The target is a bacterial protein containing a DUF6985 domain. The site considered here combines beta strands, the loops around them and a short stretch of helix, and it offers acidic, polar and hydrophobic side chains.

Target sequence: MNKQKINVWGRDFELDVVYDCYEGEEVLSTQREALERFLTMPILISDSKKAVENYCLNRNSDEIGAQSVENIFKYVIPKSLYIQRTADDSRVVALMCAYKFDVDNGIAVVFKNERFDRVGTQNIIL

The binder is a 113-residue nanobody, with binding loops CDR1, CDR2 and CDR3. Residues are numbered sequentially along each chain, not by an antibody scheme.

Starting design: DVQLQASGGGSVQAGGSLRLSCVASQNIPPIIFSGWYRQVPGSQRERVALIFSTLTDYAGSVEGRFTISRDNAKNSIYLQMNNLKPEDSAVYYCRAYDRGLYWGQGTQVTVSS

Backbone model:
């Protein structure tokens, strides 16, 4: 299985790399480029931390019991990088995470064309 | 490793119905993410229906006509396709995402006028 060591919000993880590709077909060159560019820009992940913390607070402030997230890894654990197959040659990478308060739906942190795009449940990128 | 077997395709007149089935060949609980895609020759696969834990979502072109469902006991997902139109003709693929990405083999749906 394809794995990538990556620092997420200050902690190192070994994440699965999951390419959205068709059975028996190769990964698209745009998908390989998406991952390559993403990995050269660690600032993308670090800058997403606040957006993910805000997502957690907007949905689960009562369970968190605070106005800020002191330790994001108490609630959110990165699991994989998902590389979307796109029709328009855009480069879309998502950090797919387990979420303590929504085990079934998790969290996806979406980056498009080397810019933070959005945070939501994992279905938004699948 | 997960292997998915899609079936239930066939030929039908416009306005008719078909039910697609997708069975995992291994009993792999849980299948966390599942869905149906379709492909017309020369195009990329497009998502038709998603079933993700308790959430479902549909392409606008099929909303109100197609229903995705899951039977965990049979390790299966289904796509009920009603009021079929010629535009629905395609090869249909099921998909699962569970620490990896898995595709079923396609099943052909042909809708004639």
């Amino acid at each position: 299985m394809n794995k990538q060591k990556i620092n997420v919000w200050g902690r190192d993880f070994e994440l699965d790399v999951v390419y959205d590709c068709y059975e028996g077909e190769e990964v698209l060159s745009t998908q390989r480029e998406a991952l390559e560019r993403f990995l050269t820009m660690p600032i993308l992940i670090s800058d997403s931390k606040k957006a993910v913390e805000n997502y957690c607070l907007n949905r689960n402030s009562d369970e968190i019991g605070a106005q800020s997230v002191e330790n994001i890894f108490k609630y959110v654990i990165p699991k994989s990088l998902y590389i979307q197959r796109t029709a328009d040659d855009s480069r879309v990478v998502a950090l797919m995470c387990a979420y303590k308060f929504d085990v079934d739906n998790g969290i996806a942190v979406v980056f498009k064309n080397e810019r933070f795009d959005r945070v939501g449940t994992q279905n938004i990128i699948l | 490793d997960v292997q998915l077997q899609a079936s239930g395709g066939g030929s039908v007149q416009a306005g008719g119905s078909l039910r697609l089935s997708c069975v995992a060949s291994q009993n792999i609980p849980p299948i966390i993410f599942s869905g149906w895609y379709r492909q017309v020759p020369g195009s990329q696969r497009e998502r038709v229906a998603l079933i993700f834990s308790t959430l479902t979502d549909y392409a606008g072109s099929v909303e109100g006509r197609f229903t995705i469902s899951r039977d965990n006991a049979k390790n299966s997902i289904y796509l009920q396709m009603n009021n079929l139109k010629p535009e629905d003709s395609a090869v249909y693929y099921c998909r699962a995402y569970d620490r990896g990405l898995y595709w079923g083999q396609g099943t052909q749906v042909t809708v004639s006028s």

All structures and binding effects described here are computed, not measured in a laboratory. Each mutant is made from, and compared with, the working design, meaning the best one so far.

## Mutant 1: Leu101

The first substitution is phenylalanine in place of Leu101, in CDR3. The starting design cannot be placed reliably on the target, so the leucine has no known partners. When you put phenylalanine into the binder, predicted affinity falls. The placement remains uncertain, leaving no contacts to explain the drop, and leucine stays.

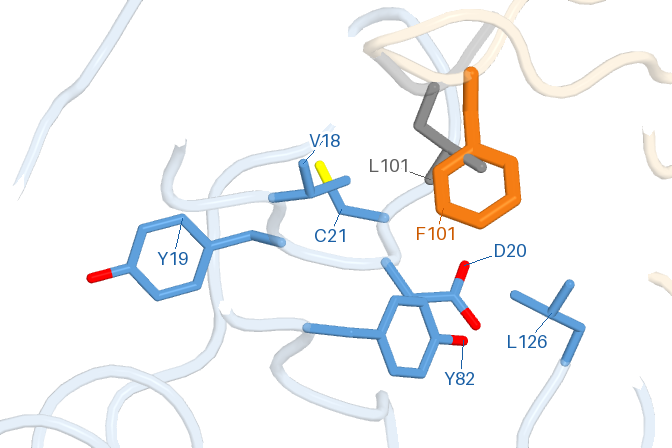
Phenylalanine (orange) in place of Leu101 (gray), with target residues including Val18, Asp20 and Tyr82 in blue. The close-ups each come from a single predicted structure, whose polar contacts are dashed; only those that persist from model to model count as bonds in the text.

## Mutant 2: Leu55

Next comes serine in place of Leu55, in CDR2, again with no established contacts to start from. The resulting binder is predicted to be far tighter, and it becomes the working design. The complex now has a credible arrangement, although Ser55 itself makes no lasting contact. Perhaps a small polar residue suits this loop better than a bulky hydrophobic one.

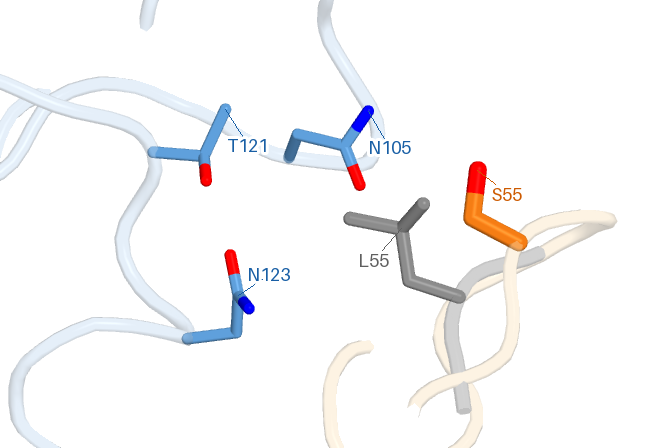
Serine in place of Leu55, with target Asn105, Thr121 and Asn123.

## Mutant 3: Phe52 and Thr54

This mutant has lysine in place of Phe52 and arginine in place of Thr54, both in CDR2. The phenylalanine rests against target Asn105 and Asn123, while the threonine has no regular partner. With the pair introduced, computed affinity rises, and both are carried forward.

Lys52 hydrogen bonds to those asparagines and lies against target Asp104, to which the backbone of Arg54 forms a hydrogen bond. Binder Ser55 now bonds to Asp104 through both backbone and side chain. Elsewhere, binder Leu101 gains contact with target Val18, and binder Trp103 loses its bond to the backbone of target Cys21. Hydrogen-bond donors and positive charge plausibly suit this acidic, amide-rich patch, but neither substitution can be credited alone.

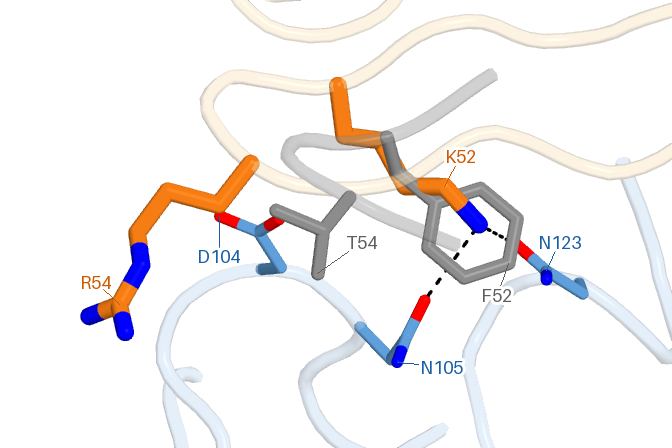
Lysine in place of Phe52 and arginine in place of Thr54, with target Asp104, Asn105 and Asn123.

## Mutant 4: Leu101

Consider serine in place of Leu101, which now sits against target Val18, Asp20 and Tyr82. Binding rises in the model, and serine joins the working design. Ser101 hydrogen bonds to Asp20, while target Glu23 loses a salt bridge with binder Arg45 and contact with binder Trp103. A carboxylate is probably better served by a neighbouring hydroxyl than by hydrocarbon, which also fits the earlier result with phenylalanine.

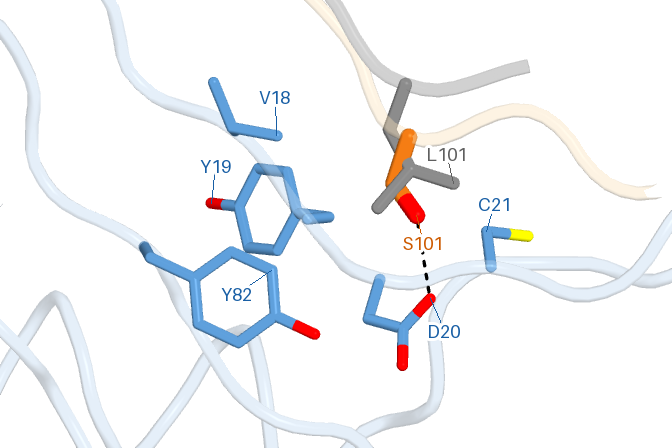
Serine in place of Leu101, with target Val18, Asp20 and Tyr82.

## Mutant 5: Ile32 and Ser53

Here we have lysine in place of Ile32, in CDR1, and arginine in place of Ser53, in CDR2. The isoleucine has no lasting contact, and the serine only grazes target Asp104. In a word, the prediction is neutral, and neither is kept. Lys32 finds no partner and Arg53 still only brushes Asp104, so a nearby opposite charge does not guarantee a salt bridge.

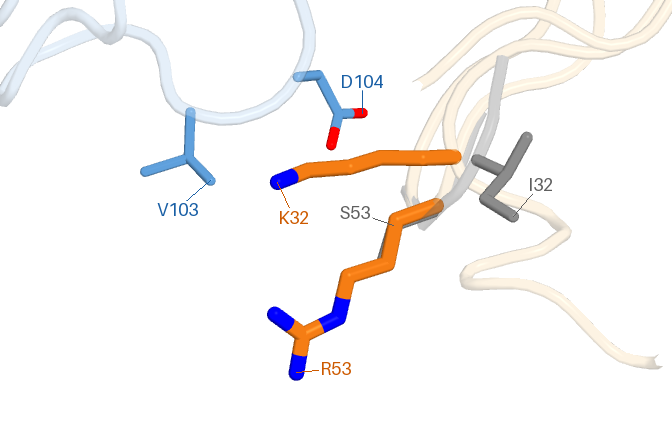
Arginine in place of Ser53 and lysine in place of Ile32, with target Val103 and Asp104.

## Mutant 6: Asp57

The substitution is serine in place of Asp57, a CDR2 residue that does not engage the target. When you put serine here, predicted affinity holds, and the working design is unchanged. Ser57 is equally unengaged, which suggests that the negative charge matters little.

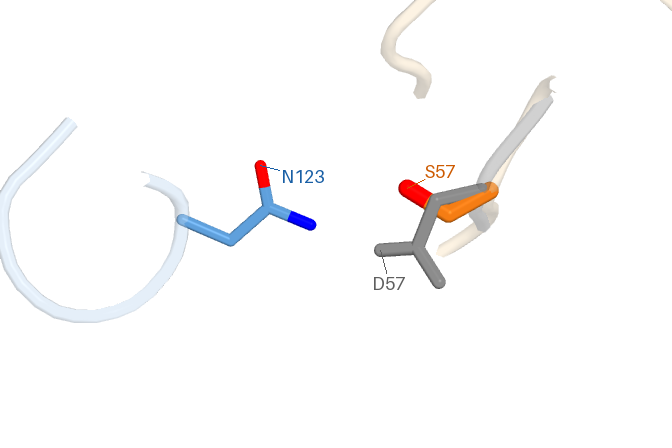
Serine in place of Asp57, with target Asn123.

## Mutant 7: Ser34 and Ser53

Methionine in place of Ser34, in CDR1, is paired with arginine in place of Ser53. Only Ser53 reaches the target, lightly, at Asp104. This binder is expected to be about as tight as the working design and is set aside. Met34 makes no steady contact and Arg53 again skims Asp104, so the extra length apparently adds little.

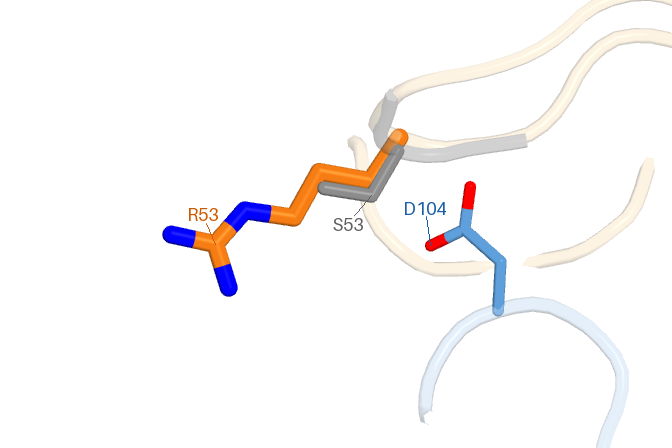
Arginine in place of Ser53, with target Asp104.

## Mutant 8: Tyr97

Now take threonine in place of Tyr97, in CDR3. The tyrosine hydrogen bonds to target Ser80 and nestles against target Tyr82, Met96 and Leu126. With threonine introduced, computed affinity falls, so tyrosine stays. Thr97 retains none of these contacts, probably because it is too short to reach the hydrophobic patch.

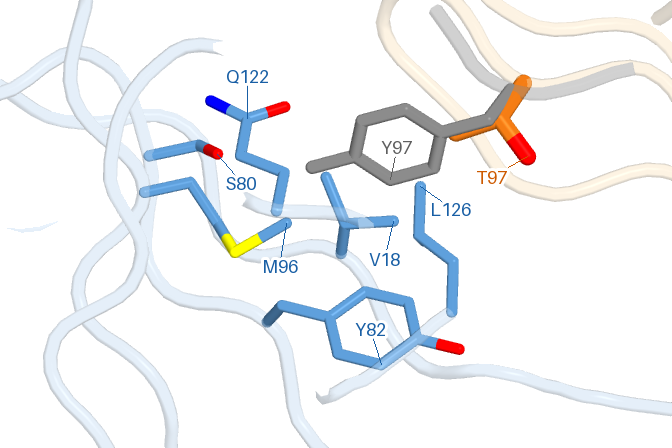
Threonine in place of Tyr97, with target Ser80, Tyr82, Met96 and Leu126.

## Mutant 9: Asp57

This time it is arginine in place of Asp57, which has no partner on the target. Binding drops in the model, and aspartate is retained.

Arg57 lies against target Asn123 and hydrogen bonds to it, and binder Phe33 gains contact with target Gln122. However, binder Lys52 trades its bonds to target Asn105 and Asn123 for one to the backbone of target Asp104, and binder Arg54 loses its backbone bond to Asp104. Since serine is tolerated here, the long arginine probably competes with Lys52 and unsettles the loop. A new contact can cost more than it brings.

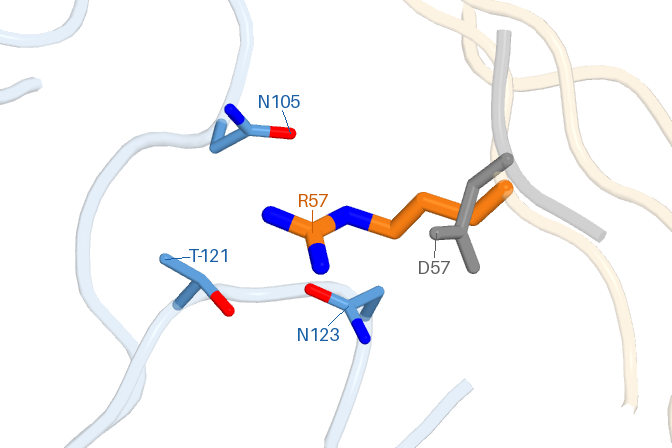
Arginine in place of Asp57, with target Asn105, Thr121 and Asn123.

## Mutant 10: Arg54 and Tyr97

Glycine in place of Arg54 comes with leucine in place of Tyr97. The arginine's backbone bonds to target Asp104, and the tyrosine contacts target Ser80, Tyr82, Met96 and Leu126. The prediction can be summed up as far worse, and neither is adopted.

Leu97 keeps Tyr82 and Leu126, but Gly54 hardly reaches Asp104. Binder Lys52 loses its bonds to the target asparagines, and binder Ser55 its backbone bond to Asp104. New contacts from binder Phe33, Arg45 and Leu50 do not appear to compensate. Glycine may make CDR2 too flexible, though this mutant alone cannot separate the two substitutions.

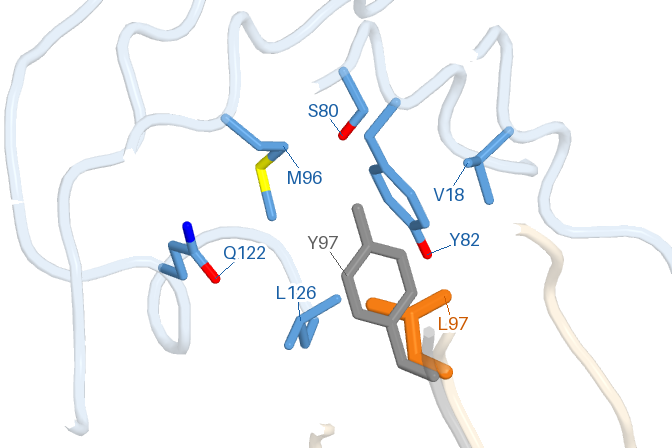
Leucine in place of Tyr97, with target Ser80, Tyr82, Met96 and Leu126.

## Mutant 11: Ile32

Lysine in place of Ile32 now appears alone, at a position without lasting target contact. When you put it into the binder, predicted affinity holds, and isoleucine stays. The lysine also has no partner, presumably because the position lies outside the interface.

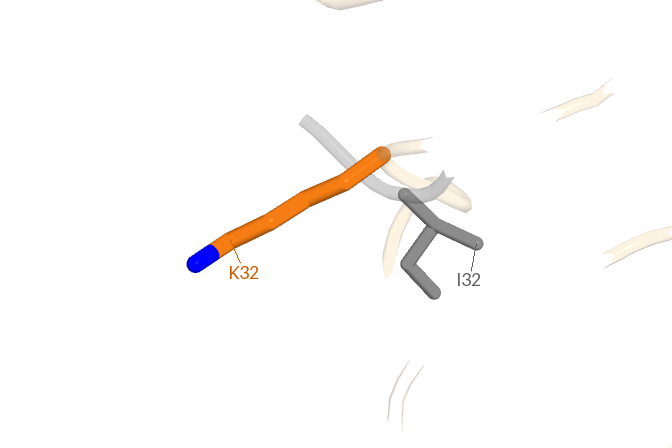
Lysine in place of Ile32, with no target residue near enough to draw.

## Mutant 12: Phe33 and Arg95

The substitutions are serine in place of Phe33, in CDR1, and tyrosine in place of Arg95, in CDR3. The phenylalanine leans on target Leu126, while the arginine forms a salt bridge with target Asp20 and a hydrogen bond to target Tyr82. This binder is predicted to be far looser and is dropped. It can no longer be placed reliably on the target. Removing a hydrophobic contact and a charge pair together could explain that, but their shares are unknown.

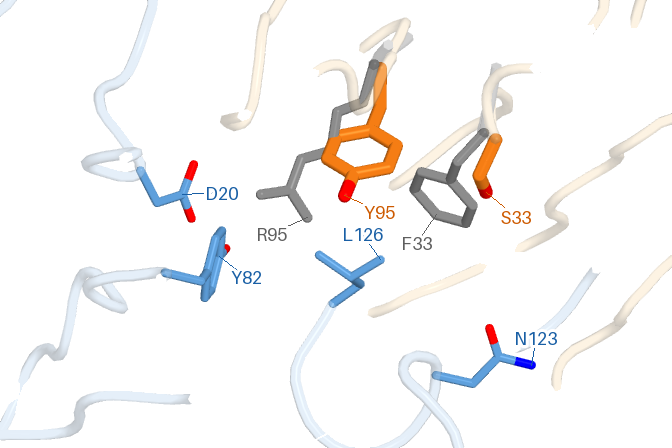
Tyrosine in place of Arg95 and serine in place of Phe33, laid onto the earlier design's pose, with target Asp20, Tyr82 and Leu126.

## Mutant 13: Ile31

Next is phenylalanine in place of Ile31, a CDR1 residue with no regular target partner. With the ring introduced, computed affinity holds steady, and the substitution is not kept. Phe31 stays clear of the target too, so its larger surface seems to go unused.

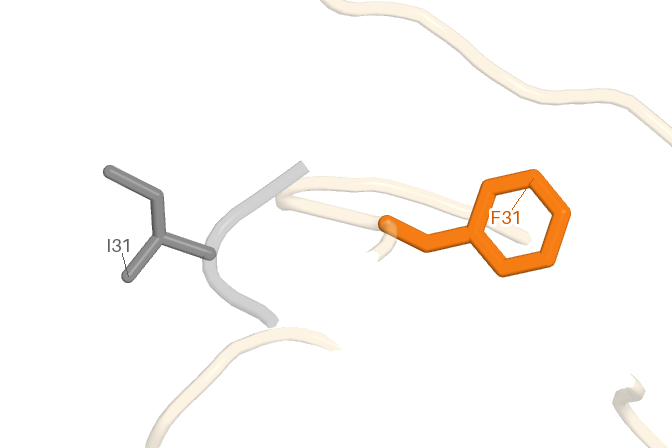
Phenylalanine in place of Ile31, with the old binder laid onto the new pose and no target residue in range.

## Mutant 14: Ser53 and Tyr97

This mutant has proline in place of Ser53, which grazes target Asp104, and asparagine in place of Tyr97, which bonds to target Ser80 and covers the hydrophobic patch. Binding drops sharply in the model, and both are discarded. Pro53 rests against Asp104, while Asn97 only brushes target Val18 and Leu126. As with threonine, a short polar residue probably serves that patch poorly, although proline may also distort CDR2.

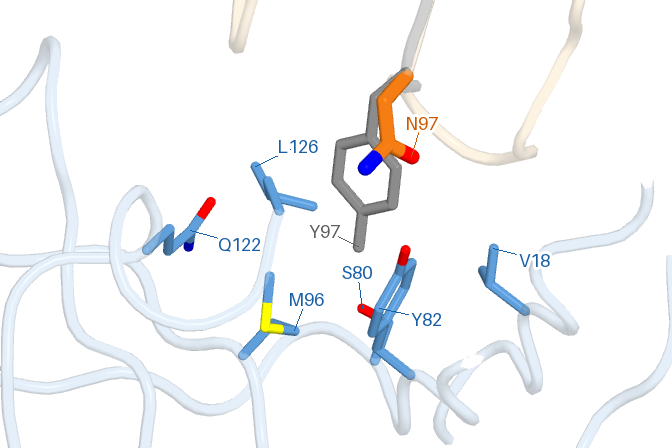
Asparagine in place of Tyr97, with target Val18, Tyr82, Met96 and Leu126.

## Mutant 15: Pro30

Consider serine in place of Pro30, which sits in CDR1 without engaging the target. The predicted effect is neutral, and proline stays. Ser30 makes no lasting contact either. Binder Arg99 gains contact with target Met1, and binder Tyr97 loses target Ser80 and Met96, suggesting that those particular contacts may be dispensable.

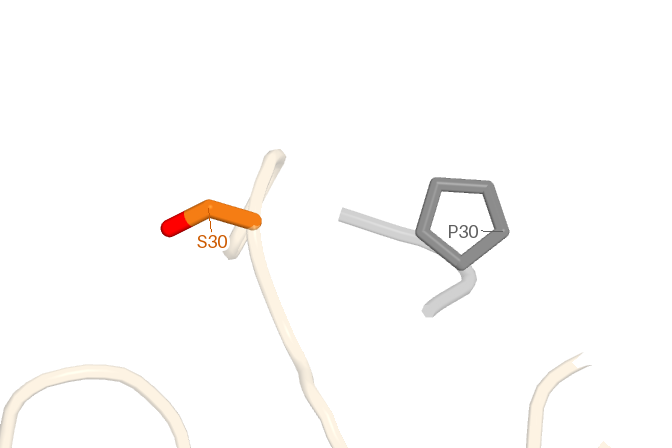
Serine in place of Pro30, with the old binder laid onto the new pose and no target residue nearby.

## Mutant 16: Lys52

Here tyrosine stands in place of Lys52, which lies against target Asp104 and hydrogen bonds to target Asn105 and Asn123. When you put tyrosine here, predicted affinity holds, and lysine is retained.

Tyr52 presses against both asparagines and bonds to Asn123. Binder Arg54 and Ser55 lose their bonds to Asp104, while binder Phe33 gains contact with target Gln122 and Asn123, and binder Leu50 with Asn123. Added packing seems to offset the lost hydrogen bonds, so position 52 need not be positively charged.

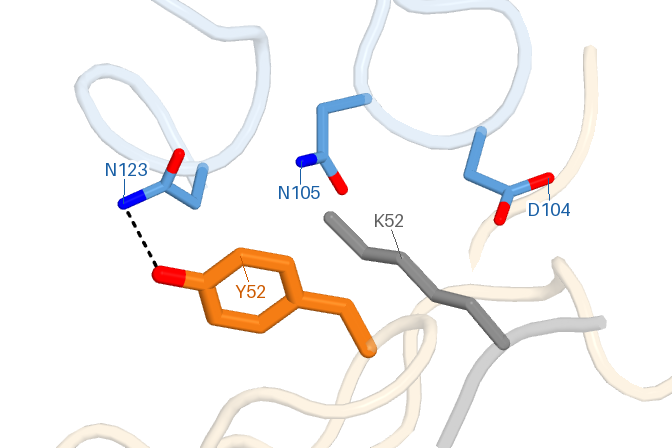
Tyrosine in place of Lys52, with target Asp104, Asn105 and Asn123.

## Mutant 17: Phe33 and Ser55

Tryptophan in place of Phe33 is combined with asparagine in place of Ser55. The phenylalanine touches target Leu126, and the serine bonds to target Asp104 through backbone and side chain. The resulting binder is expected to be looser, and neither substitution is kept.

Trp33 spreads over target Asn105, Gln122, Asn123 and Leu126 and hydrogen bonds to Gln122. Binder Gln44 and Leu50 also gain contacts. Yet Asn55 keeps only the side-chain bond to Asp104, binder Arg54 loses its backbone bond there, and binder Lys52 loses its bonds to the target asparagines. Either larger residue may be displacing CDR2.

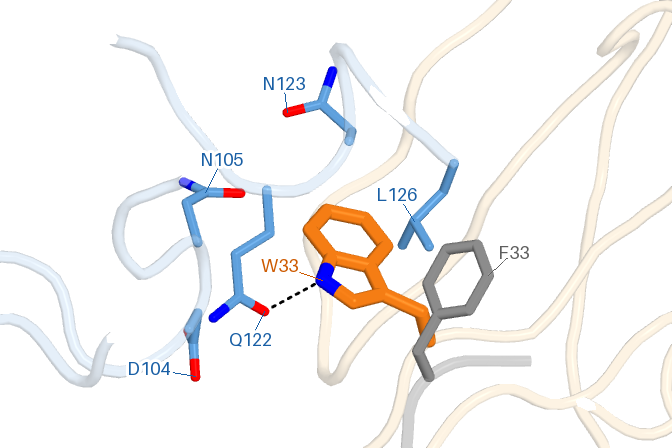
Tryptophan in place of Phe33, with target Asn105, Gln122, Asn123 and Leu126.

## Mutant 18: Ile32 and Tyr97

Now lysine in place of Ile32 accompanies leucine in place of Tyr97. The isoleucine has no partner, whereas the tyrosine meets target Ser80, Tyr82, Met96 and Leu126. With both introduced, computed affinity holds steady, and the working design stands.

Lys32 remains unengaged, and Leu97 keeps Tyr82 and Leu126. Because Lys32 alone is neutral, leucine appears to be an adequate replacement, with hydrophobic reach mattering more than the bond to Ser80. The large predicted loss in mutant 10 therefore points to Gly54, alone or in combination with leucine.

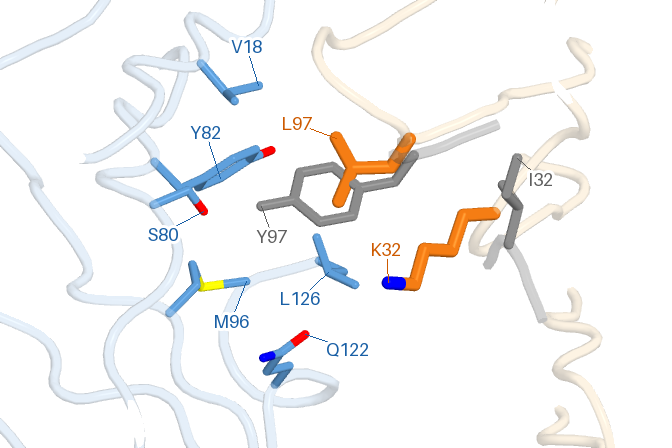
Leucine in place of Tyr97 and lysine in place of Ile32, with target Tyr82, Met96 and Leu126.

## Mutant 19: Ser55

The substitution is glycine in place of Ser55, whose backbone and hydroxyl both bond to target Asp104. Binding drops in the model, so serine stays. Gly55 keeps only the backbone bond. Farther away, binder Gln44 loses contact with target Ala87, binder Arg47 its bond to the backbone of target Leu126, and binder Tyr97 its bond to target Ser80. The missing hydroxyl and a more flexible loop are plausible causes.

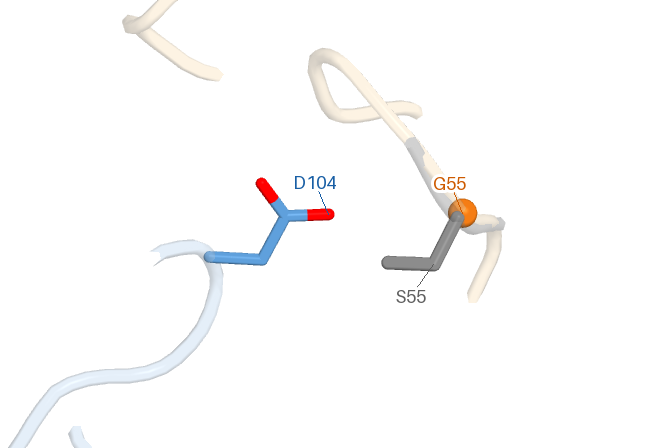
Glycine in place of Ser55, with target Asp104.

## The resulting design

The best design overall is mutant 4, carrying Lys52, Arg54, Ser55 and Ser101. It is predicted to bind far better than the start, with moderate confidence in the modelled interface.

Final design: DVQLQASGGGSVQAGGSLRLSCVASQNIPPIIFSGWYRQVPGSQRERVALIKSRSTDYAGSVEGRFTISRDNAKNSIYLQMNNLKPEDSAVYYCRAYDRGSYWGQGTQVTVSS

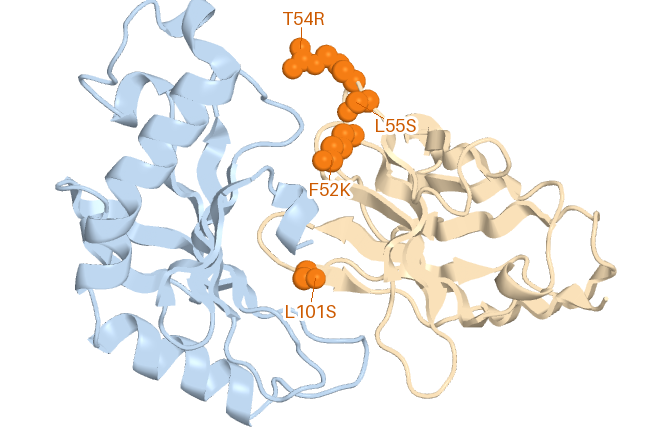
The whole final complex, with the target in pale blue, the binder in pale orange and the side chains that differ from the start as orange spheres.

## What this target wants

The predictions favor hydrogen-bond donors facing the target's acidic loop residues. Around target Asp104, Asn105 and Asn123, that means lysine or tyrosine at binder position 52, arginine at 54, which bonds through its backbone, and a small polar serine at 55. At target Asp20, it means binder Ser101 rather than a large hydrophobic residue, alongside the salt bridge from binder Arg95.

Between these regions, target Tyr82 and Leu126 favor a sizeable hydrophobic side chain at binder position 97, either tyrosine or leucine. Binder Phe33 and Tyr37 also cover Leu126. The framework contributes further, with binder Arg47 bonding to the backbone of target Asn123 and Leu126, and binder Trp103 bonding to Asp20 and resting against target Tyr22.

The predictions argue against short polar residues at binder position 97, leucine or glycine at 55, arginine at 57 and probably glycine at 54. They also disfavor replacing Phe33 and Arg95 together. The substitutions tried at binder positions 30 to 32 and 34 offer no predicted gain. Above all, any added contact should be weighed against the CDR2 hydrogen bonds it may displace.